Client: What is the target, and where is its site?

Consultant: It is an ArsR family transcriptional regulator from Roseibium, possibly just one domain. The site spans several strands, a neighbouring helix and nearby loops.

Client: The target sequence is: MDVSKTTVLFLCRDNALLGPLAEAYFNRQGGGLVRSFSAGVDPVDELDSNVTRLLCARGMSVDGLGPKSFEVFTMAHAPLPDRLIVLDGCFLPELPKPWQGEVPVHNWCVAAGVGYPRSYSAAAEYFRRIRNAVDRVLEPGPRETYPSTRVA

My starting nanobody, numbered sequentially along its chain, is: QVQLVESGGGLAKPGGSLRLSCVATGTVTRIAIGGWYRQAPGKDRELVAEITAGRVISYADSVKGRFTISRDDAKNAVYLQMSDLKSEDTAVYYCNIFAFVRGGGSESLQTYWGQGTRVTVSS

Co-folded model of the target and the binder:
């Protein structure tokens, strides 16, 4: 019996910065064991320029990244995502009907407390928070993690 | 093969306690995210609590302060301690895990749902 890959969908408002960073890093760290995509509630036309800079500094490609609407994942031919991860605290007032009650949703607050500026230094901090959140899920963490630390 | 063995449900009085257990069996090597969801009749399934391998914990607002999620990595188990139970907690509770699974000489990261365990809180 073949083992099927799980599909993770990262959601943010415009899919220009947070989503592409999360998608790229998650796919790299997953090593082919899982596939992720990203989408926006209100997508823009182009990636934030910091995406290329931050990913290339770590040897990651921007190929296949680009802003897109979450609605592409609700079309009749689209596979149902196995999990949703909301990155920027954006809140869909109601999930699309096919996802309601079926798709686990995780809320990561990777831009919390900073107002979401788009400078390189801010983007680098968001990426650090994204990498930590991904690592807390995909890799074994430190042996002893006692505090309930919200992943930012 | 992976199976989730859920236990600990049943009848409780308001103000009472129950402890739900979910043990992942078979070829699960470790749990990346473990969680509990619930579905009351006529309603959508909703998150109750979740915990990551790195011990990041989230709760639904309706259960904060009353429920406690925990995990035992040696047993591949996720637990939900439910205290101060209320009638609105009546539901079928489902374990959900996102876990690394070894099969056929390779490893993958998979999602599994439990069959559900009924919790009834009646006055």
């Amino acid at each position: 019996m073949d083992v099927s890959k799980t599909t993770v969908l990262f959601l943010c408002r415009d899919n220009a910065l947070l989503g592409p960073l999360a998608e790229a890093y998650f796919n790299r760290q997953g090593g082919g064991l899982v596939r992720s995509f990203s989408a926006g509630v209100d997508p823009v036309d182009e990636l934030d320029s910091n995406v290329t800079r931050l990913l290339c500094a770590r040897g990651m490609s921007v190929d296949g990244l680009g802003p897109k609407s979450f609605e592409v994942f609700t079309m009749a031919h689209a596979p149902l995502p196995d999990r949703l991860i909301v990155l920027d605290g954006c809140f869909l007032p109601e999930l699309p009907k096919p996802w309601q009650g079926e798709v686990p949703v995780h809320n990561w607050c990777v831009a919390a407390g900073v107002g979401y500026p788009r400078s390189y230094s801010a983007a680098a901090e968001y990426f650090r928070r994204i990498r930590n959140a991904v690592d807390r899920v995909l890799e074994p963490g430190p042996r002893e993690t006692y505090p309930s630390t919200r992943v930012a | 093969q992976v199976q989730l063995v859920e236990s600990g449900g049943g009848l409780a009085k308001p103000g009472g306690s129950l402890r739900l257990s979910c043990v992942a069996t078979g070829t699960v090597t470790r749990i990346a995210i473990g969680g509990w969801y619930r579905q009351a009749p006529g309603k959508d399934r909703e998150l109750v609590a979740e915990i990551t391998a790195g011990r990041v914990i989230s709760y639904a607002d309706s259960v904060k302060g009353r429920f406690t999620i925990s995990r035992d990595d040696a047993k591949n188990a996720v637990y939900l301690q439910m205290s101060d139970l209320k009638s609105e907690d009546t539901a079928v509770y489902y374990c959900n895990i996102f876990a690394f699974v070894r099969g056929g000489g390779s490893e993958s990261l998979q999602t599994y749902w439990g069959q559900g365990t009924r919790v009834t809180v009646s006055s």

Consultant: All structures and binding changes here are computed, not measured. Each mutant edits the binder and is compared with the best design so far.

Client: Does glutamate 50 to tyrosine, in CDR2, weaken binding?

Consultant: Yes, greatly, the predictions say. Glu50 hydrogen-bonds to the target's His106 and rests against it. The mutant has no reliable placement, so I can only infer that a bulky, neutral ring replaces the carboxylate poorly.

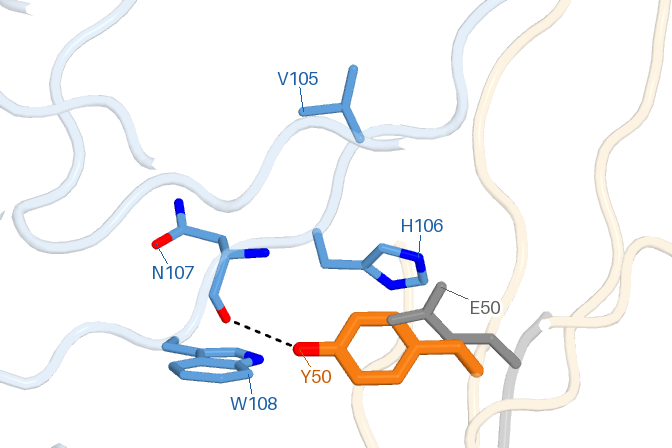
Glutamate 50 to tyrosine near His106, with the old side chain gray, the new one orange and target residues blue. The close-ups each come from a single predicted structure, whose polar contacts are dashed; the text counts only contacts that most of the models share.

Client: Does the phenylalanine 100 to leucine mutant, in CDR3, bind less well?

Consultant: Yes, far less well in the model. Phe100 lies against the target's Leu33 and Leu138. The mutant's position is uncertain, but leucine may be too small for that hydrophobic patch.

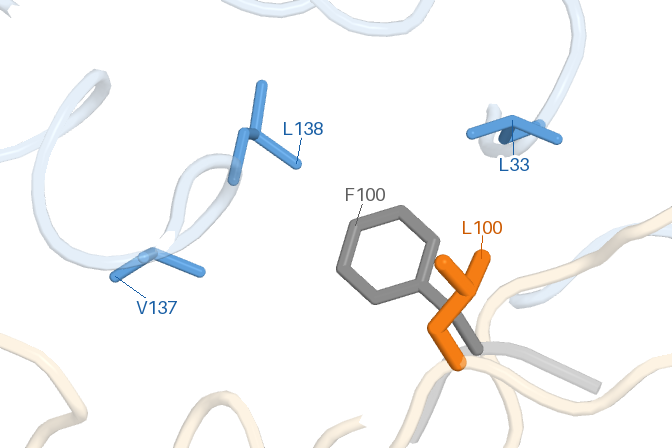
Phenylalanine 100 to leucine, with target Leu33 and Leu138.

Client: Would arginine 30 to tyrosine, in CDR1, be a gain or a loss?

Consultant: A large predicted loss. Arg30 hydrogen-bonds to the backbone of target Leu138 and touches Pro140. No dependable complex emerges with tyrosine, which perhaps lacks arginine's flexible reach.

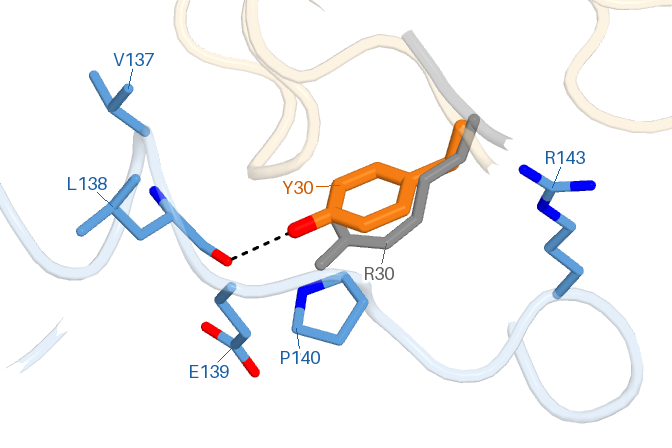
Arginine 30 to tyrosine, with target Leu138 and Pro140.

Client: Say whether phenylalanine 98 to tryptophan, in CDR3, hurts or helps.

Consultant: It helps predicted binding greatly, and we keep it. Phe98 contacts the target's Thr6, Val8, Phe26, Arg83 and Val137. Tryptophan hydrogen-bonds to Thr6 and retains the rest, so its larger ring and NH group seem to suit this partly polar pocket. The binder also shifts: its Leu109 moves from target Val34 to Thr6, and its Gly54 loses a backbone bond to Arg136.

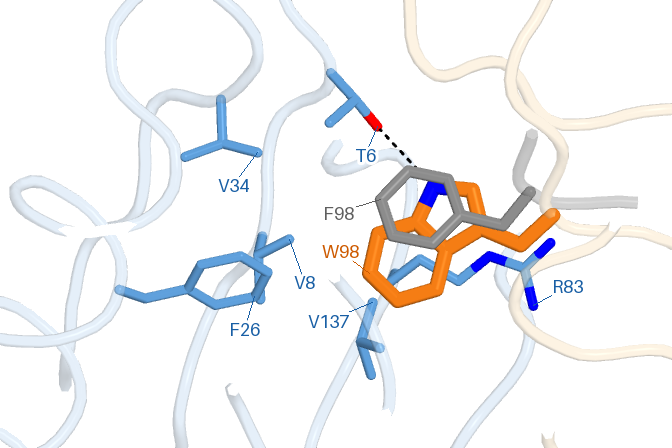
Phenylalanine 98 to tryptophan, with target Thr6, Val8, Phe26, Arg83 and Val137.

Client: Does leucine 109 to serine, in CDR3, weaken binding?

Consultant: Yes, sharply, as modelled. Leu109 leans on target Thr6, whereas serine hydrogen-bonds to Thr6 and the Leu33 backbone. Meanwhile the binder's Ile97 loses its backbone bond to target Arg83. The new polar contacts apparently cannot compensate for that and for leucine's packing.

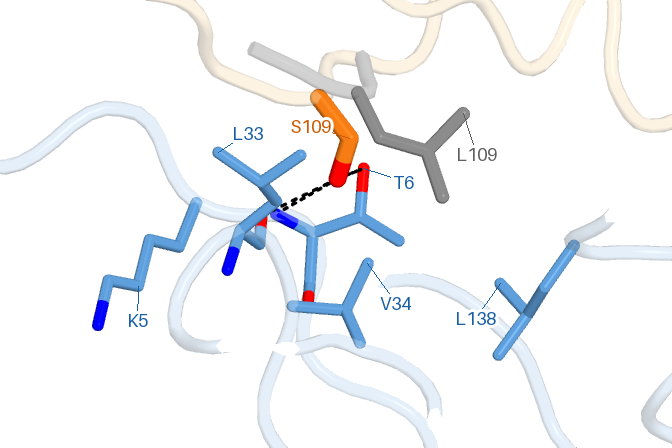
Leucine 109 to serine, with target Thr6 and Leu33.

Client: Does the isoleucine 97 to tyrosine mutant, in CDR3, bind less well?

Consultant: No, it is predicted to bind better, and it carries forward. Either residue bonds to target Arg83 through its backbone. The binder's framework Arg45 gains a salt bridge with Glu102 and a hydrogen bond to the Gly101 backbone, so the benefit looks indirect.

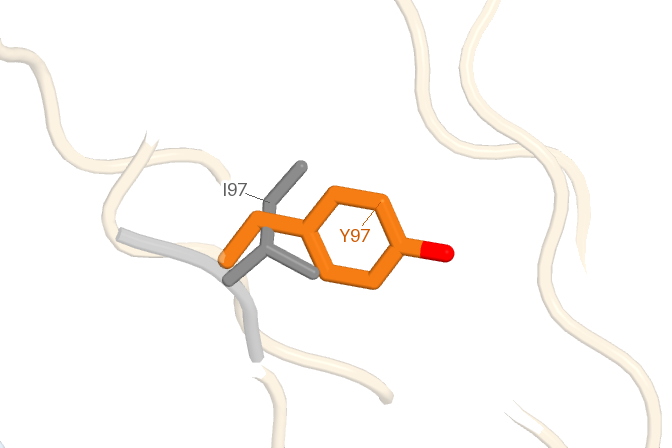
Isoleucine 97 to tyrosine, with no target residue close enough to draw.

Client: Would threonine 111 to isoleucine, in CDR3, be a gain or a loss?

Consultant: A heavy computed loss. Thr111 hydrogen-bonds to target Arg83. The mutant cannot be placed with confidence, but isoleucine is also branched, which points to the missing hydroxyl or the added bulk.

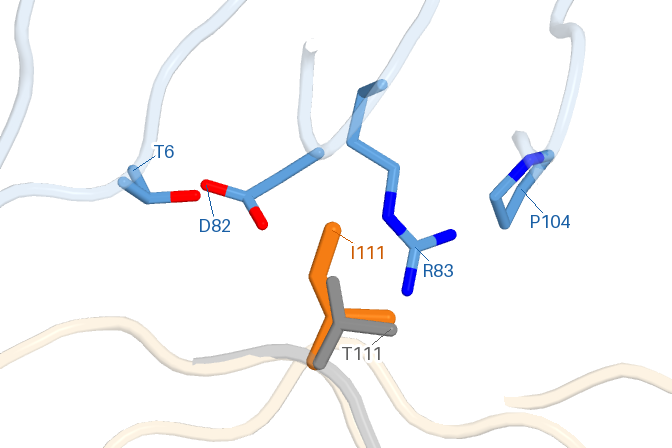
Threonine 111 to isoleucine, laid onto the earlier design's pose, with target Arg83.

Client: Does leucine 109 to isoleucine hurt or help?

Consultant: It hurts predicted binding. Packing against target Thr6 gives way to a backbone hydrogen bond, the binder shifts, and its Arg45 loses Gly101 and Glu102. Taken with serine, this suggests leucine's shape matters as well as its greasiness.

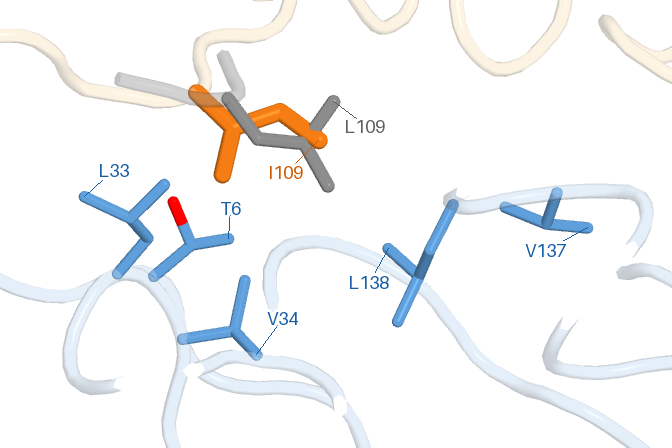
Leucine 109 to isoleucine, with target Thr6, Leu33 and Val34.

Client: Does glycine 54 to serine, in CDR2, weaken binding?

Consultant: No, modelled binding looks unaffected, and glycine stays. Gly54 now has no lasting target contact, and serine only grazes Arg136, probably too lightly to matter.

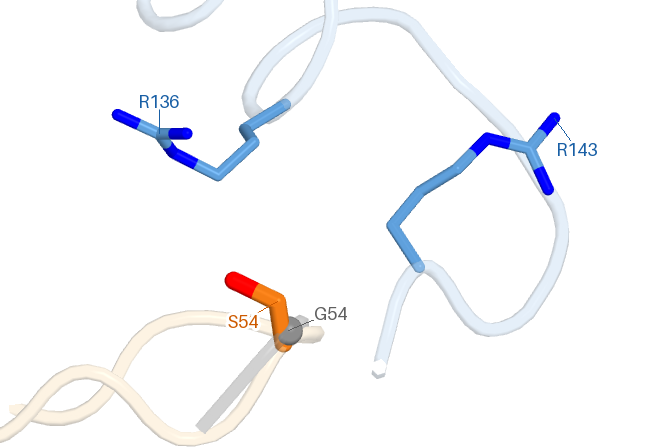
Glycine 54 to serine, with target Arg136.

Client: Does the asparagine 96 to serine mutant, in CDR3, bind less well?

Consultant: Yes, much less well, by prediction. Asn96 hydrogen-bonds to target Arg83, while serine, perhaps too small here, holds no consistent contact. The binder shifts, and its Arg45 lets go of Gly101 and Glu102.

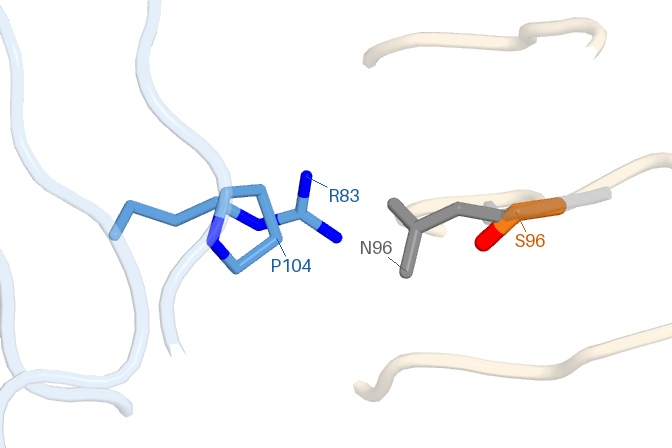
Asparagine 96 to serine, with target Arg83 and Pro104.

Client: Would asparagine 96 to glutamine be a gain or a loss?

Consultant: A large predicted loss. Glutamine preserves the bond to target Arg83, yet the binder's Arg45 again loses Gly101 and Glu102. That bond alone is evidently insufficient, and the extra length may disturb the fit.

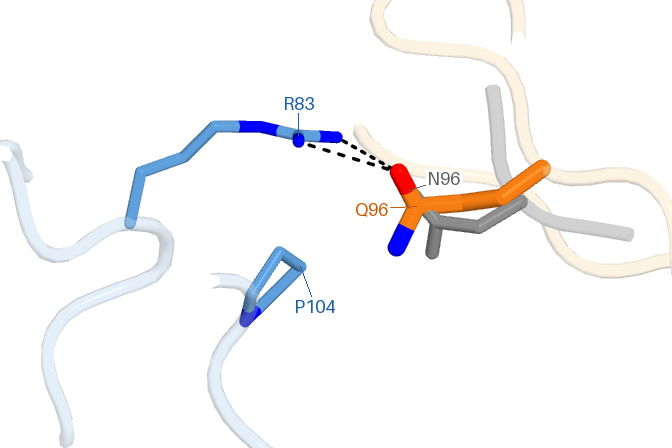
Asparagine 96 to glutamine, with target Arg83 and Pro104.

Client: Say whether glycine 54 to phenylalanine hurts or helps.

Consultant: It helps in the model, and this becomes the best design so far. Where glycine offers no lasting contact, the ring lies against the target's Arg136 and the loop from Glu139 to Pro142. It seems to cover surface that serine cannot reach.

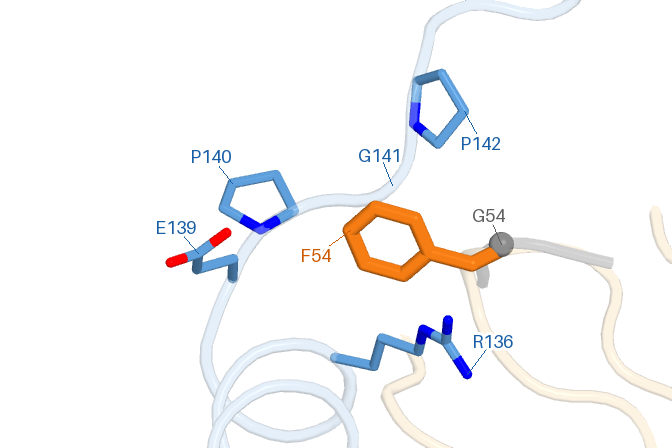
Glycine 54 to phenylalanine, with target Arg136, Glu139, Pro140, Gly141 and Pro142.

Client: Does tryptophan 98 to phenylalanine weaken binding?

Consultant: Yes, predicted binding falls steeply. Phenylalanine still touches target Thr6, Arg83 and Val137, but gives up the Thr6 hydrogen bond and the contacts with Val8 and Phe26. The binder's Tyr97 also loses its backbone bond to Arg83. Tryptophan appears to anchor the surrounding loop.

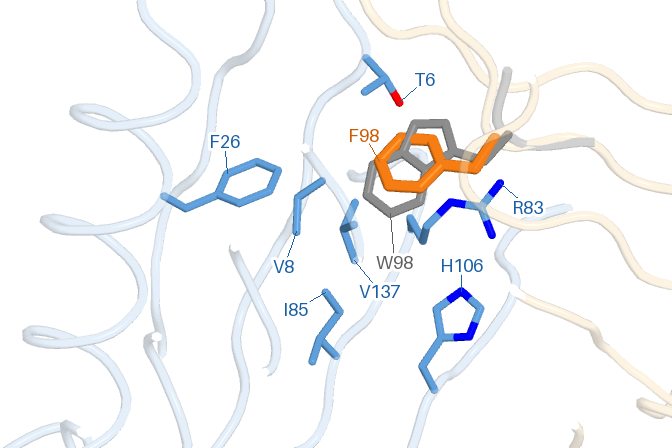
Tryptophan 98 to phenylalanine, with target Thr6, Val8, Phe26, Arg83 and Val137.

Client: Does the glutamine 110 to arginine mutant, in CDR3, bind less well?

Consultant: No, it is expected to bind about as well, so glutamine remains. Gln110 hydrogen-bonds to the backbone of target Ser4. Arginine also bonds to Ser4 and adds a salt bridge with Asp2, which may be worth little at the target's presumably mobile chain end.

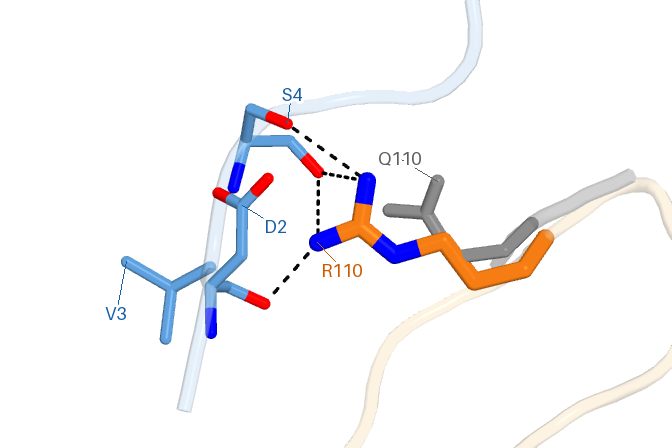
Glutamine 110 to arginine, with target Asp2 and Ser4.

Client: Would asparagine 96 to valine be a gain or a loss?

Consultant: Neither, as computed, and asparagine stays. Valine gives up the hydrogen bond to target Arg83 and only brushes it and Pro104, while the binder's Tyr37 gains a bond to the Val105 backbone. Unlike serine and glutamine, it leaves the binder's Arg45 contacts intact. Size may matter more than polarity here, although this mutant also carries Phe54.

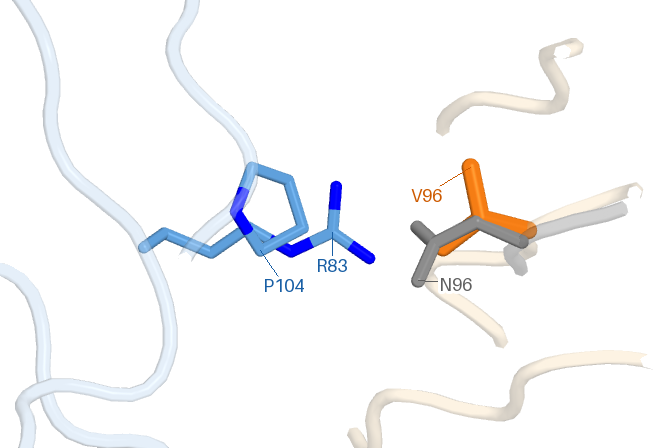
Asparagine 96 to valine, with target Arg83 and Pro104.

Client: Does alanine 32 to tryptophan, in CDR1, hurt or help?

Consultant: It hurts predicted binding badly. Ala32 sits against target Val137. The mutant finds no trustworthy arrangement, plausibly because so large a ring has no room.

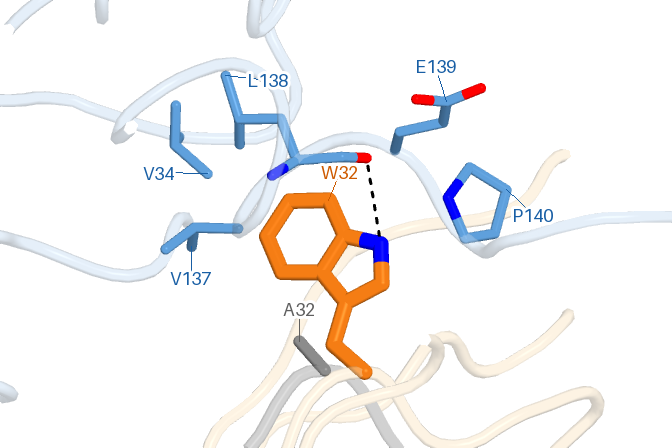
Alanine 32 to tryptophan, with target Val137 and Leu138.

Client: Which design is best overall?

Consultant: The one combining phenylalanine 98 to tryptophan, isoleucine 97 to tyrosine and glycine 54 to phenylalanine. Its interface is confidently modelled, and its predicted binding is far better than the starting design's.

Its sequence is: QVQLVESGGGLAKPGGSLRLSCVATGTVTRIAIGGWYRQAPGKDRELVAEITAFRVISYADSVKGRFTISRDDAKNAVYLQMSDLKSEDTAVYYCNYWAFVRGGGSESLQTYWGQGTRVTVSS

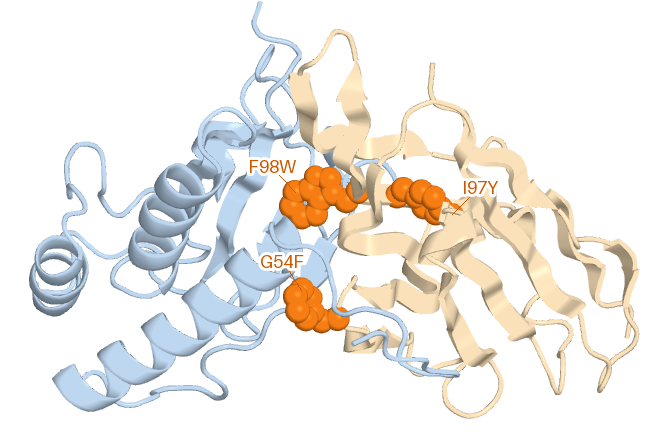
The whole final complex, with the target pale blue, the binder pale orange and the side chains that differ from the start as orange spheres.

Client: What does this target want from a binder?

Consultant: The predictions favor tryptophan at binder position 98, filling the pocket around target Val8 and Phe26 and bonding to Thr6. They favor phenylalanine at 54 against the loop after the helix, phenylalanine at 100 against Leu138, and leucine at 109 against Thr6. Tyrosine at 97 seems to help indirectly.

The favored polar pairings, binder first, are Arg30 with the Leu138 backbone, Glu50 with His106, Thr111 with Arg83, and Arg45 with Gly101 and Glu102. Position 96 takes asparagine or valine, and 110 takes glutamine or arginine.

The predictions argue against bulk at 32, tyrosine at 30 or 50, smaller side chains at 98 or 100, serine or glutamine at 96, serine or isoleucine at 109, and isoleucine at 111. They give no reason to chase an extra hydrogen bond or salt bridge at the expense of the existing fit.